# Mutating an antibody Fv against a Ras-GEF domain

The target is the N-terminal Ras-GEF domain of Ras guanine nucleotide exchange factor I from Dictyostelium discoideum.

Target sequence: LGPQVKAASLNKLVILLTPENNHDLEYTKTFLLMYQSFTTPEILLQKLIQRYHVPQKAGQSVAEWRQRSTHIQLRVLNVLKTWIKDYFSDFSEKLILAIKSLLESMRQTGNMSYAKVISDALNSGL

Starting Fv, with heavy (HC) and light (LC) chains each numbered sequentially: VH: QITLKESGPTLVKPTQTLTLTCTVSGFSLTEYDVNWIRQPPGKALEWLGVIWDNGKTDYNAAFMSRLTITKDNSKNQVVLTMNNMDPVDTATYYCARINLDLGSILIDYWGQGTLVTVSS VL: DIQMTQSPSSLSASVGDRVTITCKASQDISGWLAWYQQKPGKAPKLLIYDAKNRYTGVPDRFSGSGYGTDFTFTISSLQPEDIATYFCQQNYSYPWTFGQGTKLEIK

Here is the predicted structure of the unmutated complex.
Amino acid sequence: LGPQVKAASLNKLVILLTPENNHDLEYTKTFLLMYQSFTTPEILLQKLIQRYHVPQKAGQSVAEWRQRSTHIQLRVLNVLKTWIKDYFSDFSEKLILAIKSLLESMRQTGNMSYAKVISDALNSGL
Amino acid sequence: QITLKESGPTLVKPTQTLTLTCTVSGFSLTEYDVNWIRQPPGKALEWLGVIWDNGKTDYNAAFMSRLTITKDNSKNQVVLTMNNMDPVDTATYYCARINLDLGSILIDYWGQGTLVTVSS
Amino acid sequence: DIQMTQSPSSLSASVGDRVTITCKASQDISGWLAWYQQKPGKAPKLLIYDAKNRYTGVPDRFSGSGYGTDFTFTISSLQPEDIATYFCQQNYSYPWTFGQGTKLEIK
Repeated sequence: LGPQVKAASLNKLVILLTPENNHDLEYTKTFLLMYQSFTTPEILLQKLIQRYHVPQKAGQSVAEWRQRSTHIQLRVLNVLKTWIKDYFSDFSEKLILAIKSLLESMRQTGNMSYAKVISDALNSGL
Repeated sequence: QITLKESGPTLVKPTQTLTLTCTVSGFSLTEYDVNWIRQPPGKALEWLGVIWDNGKTDYNAAFMSRLTITKDNSKNQVVLTMNNMDPVDTATYYCARINLDLGSILIDYWGQGTLVTVSS
Repeated sequence: DIQMTQSPSSLSASVGDRVTITCKASQDISGWLAWYQQKPGKAPKLLIYDAKNRYTGVPDRFSGSGYGTDFTFTISSLQPEDIATYFCQQNYSYPWTFGQGTKLEIK
């Protein structure tokens, strides 16, 4: 993809990065190495946070929605963990505050295992 | 060292309620999840349900009407309660930790299991 | 419920052989599949998660592949300590379900 990726194309790339079905760890590594050629850390984080809040589809039961949400959220967590641990220099103070805000949201909704993944990664980078 | 250990009765009569306790060590129940899985003699493992770190539960629908999983974070204990036991419920019962650290759902540490026999 | 069907049910091979075990899901589970090793009288041990990722500390000779409904577990060079029953498990949809297992023996 070229350096000026349209917003709709970036959404598709983020979905491929955080797929509910296919989990490609090598794709994640390559993406995180190369993404600044076509977007910014600020926009990527925004898209990952958006991806984390999975909307319930029309006709989808609560149980199905929760299960799908868990799968996608775990993919987002893996990307964030890898990004923070292996590419910490990409993160400005503003981005670190945004990650801390997401972390606090996880704690307030009782997702303490998710919070642990992110806080451990932040501690290793700071 | 991460360990899980199941304890409770090994013999239960039909219609009685089974209560099993999983005592964990080496990790916090506020940070990791625990599920229960059983293995009837000579058969495949059966997933019973999970209690997440926040206390929410998800159950196998086949057992949902008679199964309850609870926990006490301060005592490091997860408790399985299964009502109306029947001889077909004879199995080795395992508690096992769920690890989400790698961006997937991993059942990485298992207890040694406890055989529960349901018999007159 | 998603049925997991393994083949073969038992397998005999020599040390150094390449061993392949398959697992088929009754419906699409994408890549949400794990492989376990279980020795007699012991709890299962996790080997592979997400169909193809080796768990920490698992020797390189163990590998997995597949997507959708058809999955393969491979031991590239069988060792004496690999005698066990191997089984797959899906965590795509509740209830999570397990294959019935493949008993592996050394000739």

All structures here are predicted, and each statement about binding is computed from them rather than measured.

## 1. HC T30L and LC W32L

HC Thr30 only grazes target Met112, while LC Trp32 rests against target His71 and Arg75 and hydrogen-bonds to the Glu20 backbone. With leucine at both positions, predicted binding is reduced relative to the starting design. No reliable pose emerges. Losing the broad indole ring and its hydrogen-bond donor is a plausible cause, but either mutation could contribute.

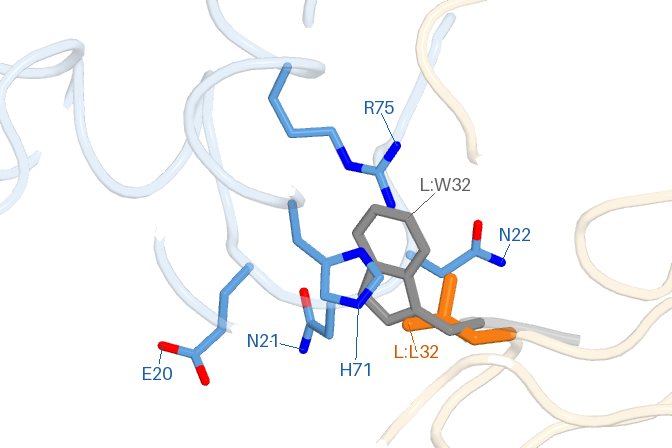
LC W32L near target Glu20, His71 and Arg75, with the old side chain gray, the new one orange and target residues blue. Each close-up shows one of several predicted models, with close polar atoms joined by dashes; the text goes by what most predictions agree on, which may be fewer bonds.

## 2. LC G31T and LC S93Y

LC Gly31 and Ser93 make slight contact with target Asn21 and Gln67, respectively. Enlarging both gives a predicted loss against the starting design. The complex cannot be modelled with confidence, so crowding by either side chain is only a possibility.

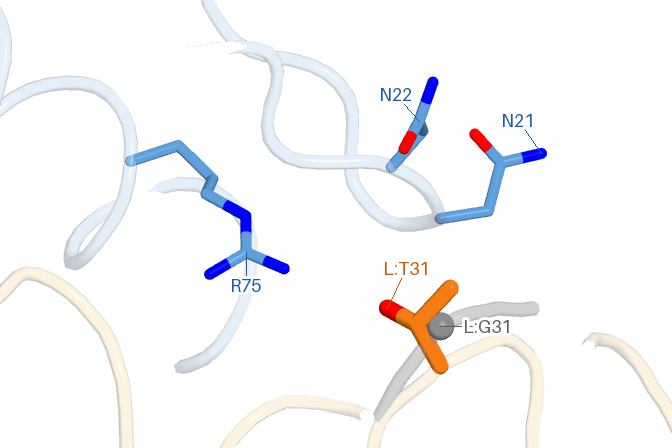
LC G31T with target Asn21, Asn22 and Arg75.

## 3. HC T30M

Methionine replaces HC Thr30, the CDR-H1 residue that brushes target Met112. This design is predicted to bind worse than the start. Pairing two hydrophobic side chains is chemically reasonable, but the pose is uncertain and offers no explanation.

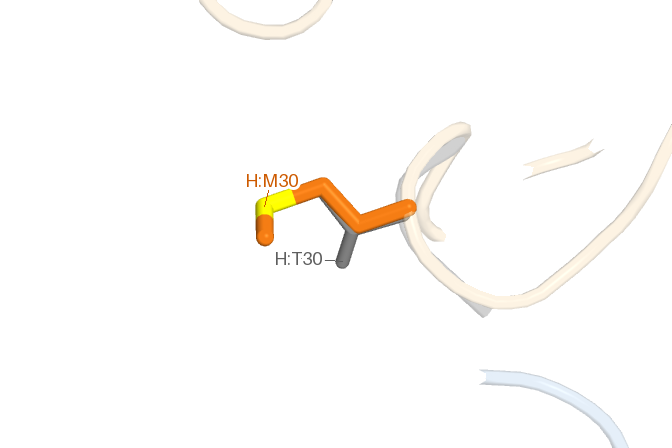
HC T30M, with no target residue close enough to be drawn.

## 4. HC N99D

HC Asn99 in CDR-H3 has no persistent target contact. With aspartate there, predicted binding is essentially unchanged, and the start remains the best design so far. HC Asp99 does not engage the target either. Elsewhere, a salt bridge forms between HC Asp101 and target Lys81 while one between HC Asp58 and target Arg66 disappears, so the shifts may offset each other.

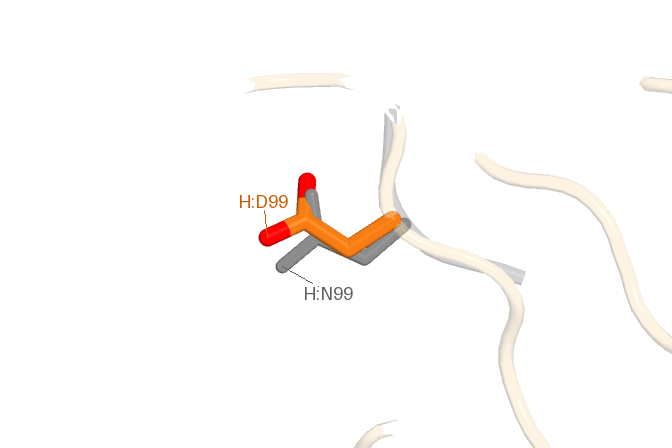
HC N99D, with no target residue within drawing range.

## 5. LC W32N and LC Y94Q

Amides replace two aromatics: LC Trp32, which contacts target Glu20, His71 and Arg75, and LC Tyr94, which lies against target Gln67. Predicted affinity decreases, and the starting design is kept. The new contacts are uncertain, but the smaller, polar side chains probably cover less of the target than the rings do.

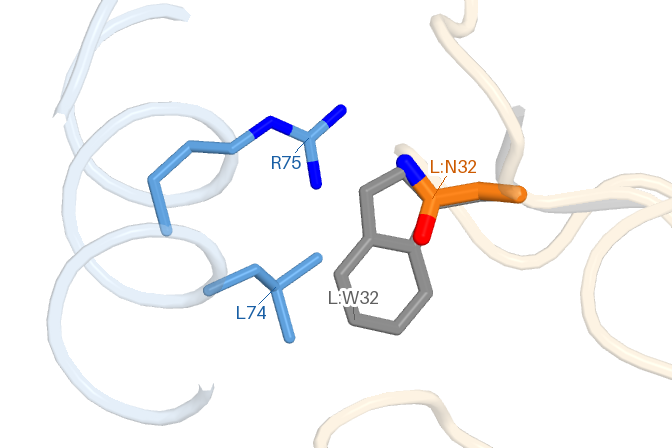
LC W32N near target Leu74 and Arg75, with the old binder laid onto the new pose.

## 6. LC N53Y

LC Asn53 in CDR-L2 sits against target Leu25. Tyrosine here is predicted to improve binding, and this becomes the best design so far. LC Tyr53 keeps that contact and adds hydrogen bonds to the backbone of target His23 and Leu25. Its ring likely suits the hydrophobic leucine while carrying a polar group farther than asparagine can reach. This apparently outweighs contacts lost elsewhere, including the backbone hydrogen bond from LC Asn91 to target His71.

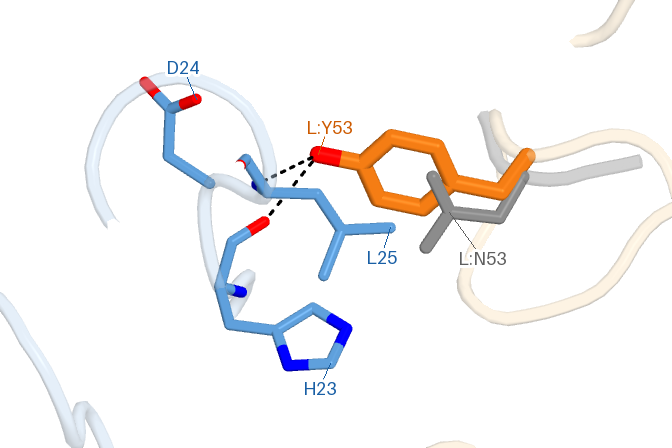
LC N53Y beside target His23, Asp24 and Leu25.

## 7. HC E31Y

HC Glu31, which lies against target Lys116, becomes tyrosine. The result is a large predicted loss against design 6, with no dependable pose. An acidic side chain complements lysine's positive charge, so removing the charge, adding a bulky ring, or both may be responsible.

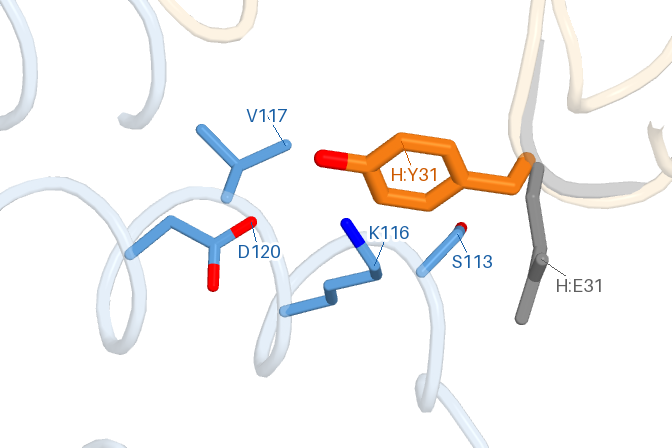
HC E31Y near target Ser113, Lys116, Val117 and Asp120, with the old binder overlaid on the new pose.

## 8. HC T30F

Phenylalanine replaces HC Thr30 at the fringe of target Met112. Predicted binding stays about level with design 6, and the mutation is not kept. The ring makes only the same glancing contact, suggesting that it buries little extra surface.

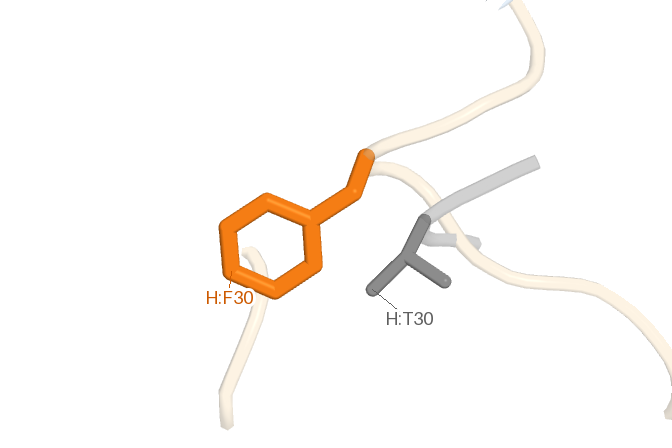
HC T30F, with no target residue near enough to show.

## 9. LC D50L

LC Asp50 in CDR-L2 forms a salt bridge with target Arg75 and a hydrogen bond with target His23. On mutation to leucine, predicted affinity decreases sharply. The binder has no trustworthy placement. Leucine's side chain has a similar shape but can make neither interaction, which probably leaves these polar target residues without a partner.

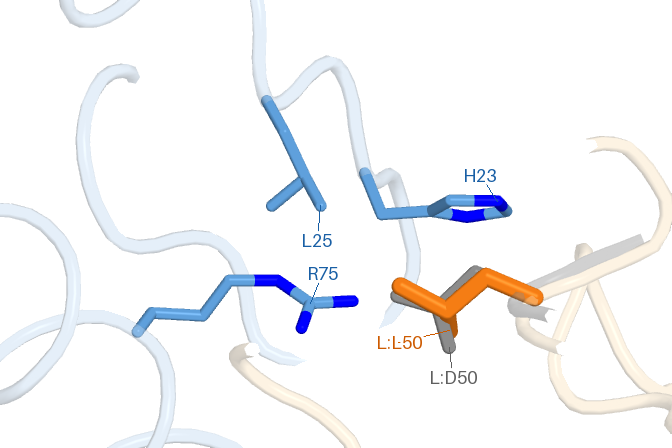
LC D50L among target His23, Leu25 and Arg75.

## 10. LC W32Y

Tyrosine replaces LC Trp32 in CDR-L1, where the indole spans target His71 and Arg75 and bonds to the Glu20 backbone. This is predicted to impair binding severely, leaving design 6 in place. Although the pose is unresolved, the single mutation suggests that an aromatic ring is not enough. Tyrosine has a smaller face and holds its hydrogen-bond donor in a different place.

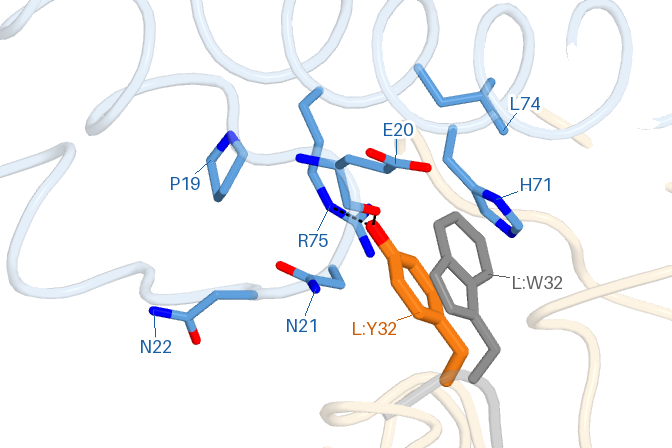
LC W32Y with target Glu20, Asn21, His71, Leu74 and Arg75.

## 11. HC E31D

HC Glu31, next to target Lys116, is shortened to aspartate. Predicted binding is about the same, so glutamate stays. HC Asp31 preserves the lysine contact. Taken with design 7, this suggests that the exact length matters little while the side chain remains acidic and modest in size.

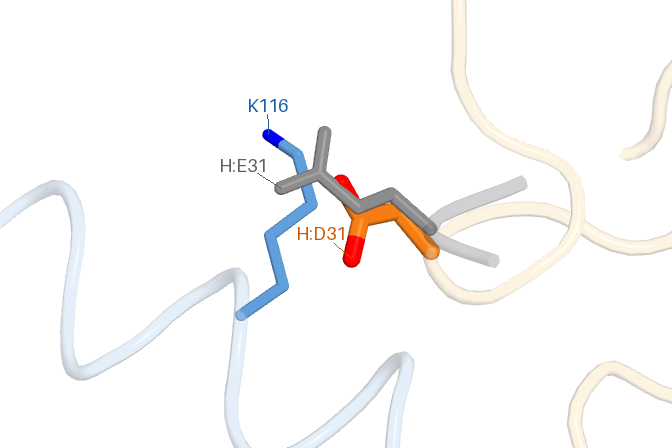
HC E31D beside target Lys116.

## 12. HC L102Y

HC Leu102 in CDR-H3 lightly contacts target His23, Asn78 and Lys81. Tyrosine brings a predicted gain and joins LC N53Y in the best design so far. HC Tyr102 merely skims target His23 and Asn78, so the contacts do not explain the gain.

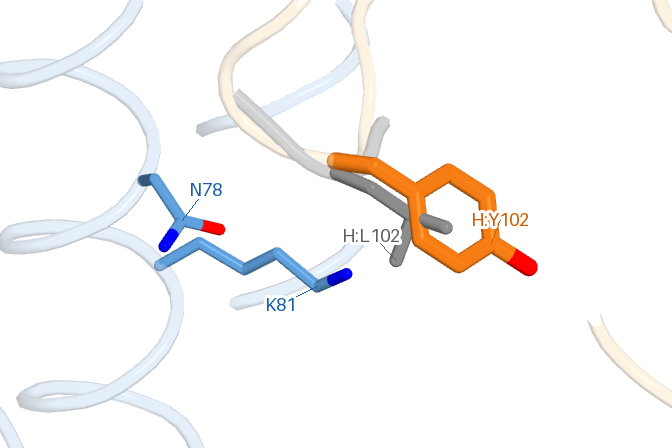
HC L102Y near target Asn78 and Lys81.

## 13. HC T30M and HC D33T

In CDR-H1, HC Thr30 and Asp33 have marginal contact with target Met112 and Ser113, respectively. With methionine and threonine in their places, predicted affinity increases over design 12, and both mutations are carried forward.

HC Met30 only brushes target Met112 and Ser113, and HC Thr33 has no lasting contact. The benefit may be indirect: HC Asp58 gains a salt bridge to target Arg66, and the LC Asn91 backbone again bonds to target His71. HC T30M alone gives a predicted loss in design 3, but that background differs and HC D33T is not tested alone, so the credit belongs to the pair.

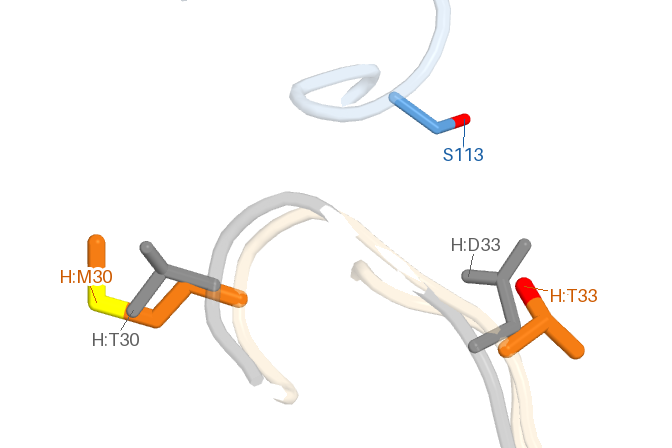
HC T30M and HC D33T with target Ser113.

## 14. HC D58K

This mutation reverses the charge of HC Asp58, the CDR-H2 partner of target Arg66. Predicted binding is reduced compared with design 13. HC Lys58 finds no stable target contact, probably because the salt bridge gives way to two positive groups that keep apart.

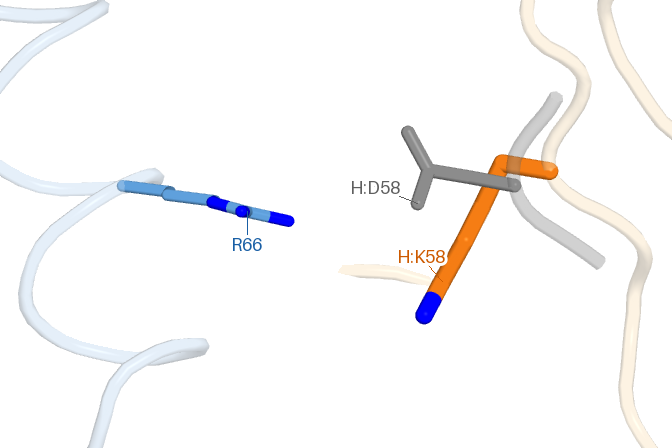
HC D58K with target Arg66.

## 15. LC Y53N

LC Tyr53, which lies against target His23 and Leu25 and hydrogen-bonds to their backbone, returns to asparagine. The design is predicted to bind worse, so tyrosine stays. LC Asn53 loses those bonds and scarcely reaches target Leu25. The reversal supports the reading of design 6 and indicates that tyrosine still matters after the HC mutations.

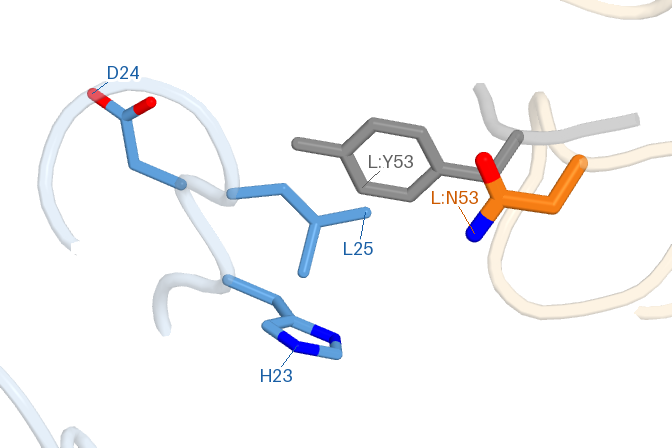
LC Y53N beside target His23, Asp24 and Leu25.

## 16. HC D53F and LC W32S

HC Asp53 in CDR-H2 hydrogen-bonds to the backbone of target Met112 and Ser113 and to the Ser113 side chain. It becomes phenylalanine, while serine replaces LC Trp32 at target Glu20, His71 and Arg75. Predicted binding is greatly reduced from design 13.

HC Phe53 contacts target Asn111, Ser113 and Tyr114 but makes none of aspartate's hydrogen bonds. LC Ser32 bonds to the target Asn21 backbone but gives up tryptophan's packing. The new contacts seem poor substitutes, though the cost cannot be divided between the mutations.

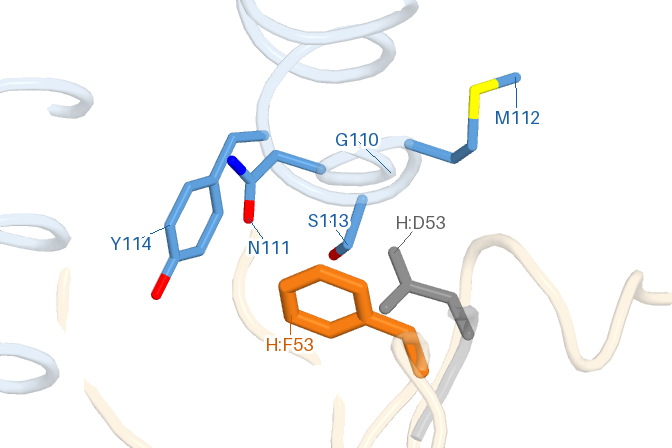
HC D53F with target Gly110, Asn111, Met112, Ser113 and Tyr114.

## 17. LC W32Q and LC Y94N

Glutamine replaces LC Trp32 at target Glu20, His71 and Arg75, and asparagine replaces LC Tyr94 at target Gln67. The pair is predicted to impair binding and is not kept.

LC Gln32 retains the bond to the target Glu20 backbone and engages His71, but no longer lies against Arg75, which also loses its salt bridge to LC Asp50. LC Asn94 hardly contacts target Gln67. Preserving a hydrogen bond apparently cannot make up for removing both rings.

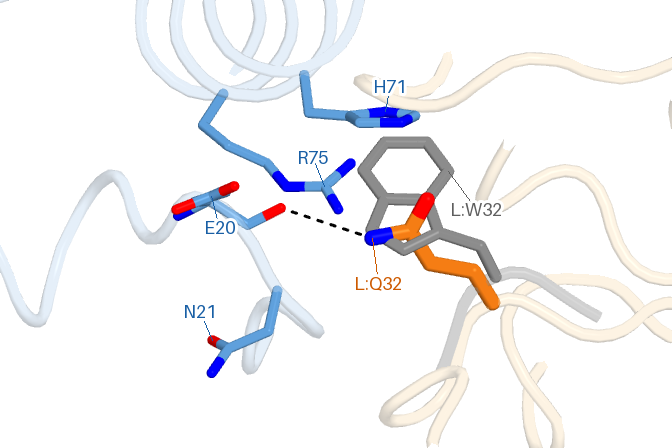
LC W32Q with target Glu20, Asn21, His71 and Arg75.

## What the predictions favor

Design 13 is the best overall and is predicted to bind far better than the start, with a confidently modelled interface. It carries HC T30M, HC D33T, HC L102Y and LC N53Y.

Final sequence: VH: QITLKESGPTLVKPTQTLTLTCTVSGFSLMEYTVNWIRQPPGKALEWLGVIWDNGKTDYNAAFMSRLTITKDNSKNQVVLTMNNMDPVDTATYYCARINLDYGSILIDYWGQGTLVTVSS VL: DIQMTQSPSSLSASVGDRVTITCKASQDISGWLAWYQQKPGKAPKLLIYDAKYRYTGVPDRFSGSGYGTDFTFTISSLQPEDIATYFCQQNYSYPWTFGQGTKLEIK

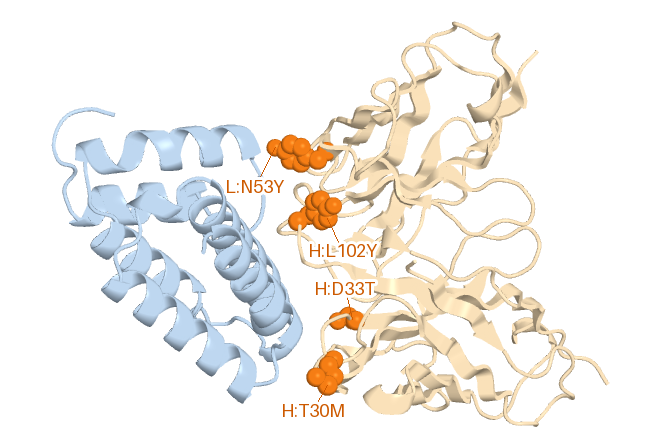
The final complex, with the target pale blue, the binder pale orange and side chains that differ from the start shown as orange spheres.

Where the target's Glu20 to His23 loop meets the helix bearing His71 and Arg75, the predictions favor rings combined with well-placed polar groups. LC Trp32 supplies a broad face and a bond to the target backbone, LC Asp50 pairs with target Arg75, and LC Tyr53 covers target Leu25 while bonding to the nearby backbone.

On the HC side, they favor acidic residues opposite the target's basic ones: HC Asp58 at Arg66, and HC Glu31 or Asp31 at Lys116. HC Asp53 hydrogen-bonds around target Ser113, and HC Leu100 and Ile105 cover target Leu74, although no design isolates their contributions. HC Tyr102 and the HC Met30 and Thr33 pair are also favored despite little direct contact.

The predictions argue against replacing LC Trp32, even with tyrosine, against shortening LC Tyr53 to asparagine, and against trading the acids that engage the target for hydrophobic, aromatic or positive side chains. Extra bulk at HC position 30 alone offers no predicted gain.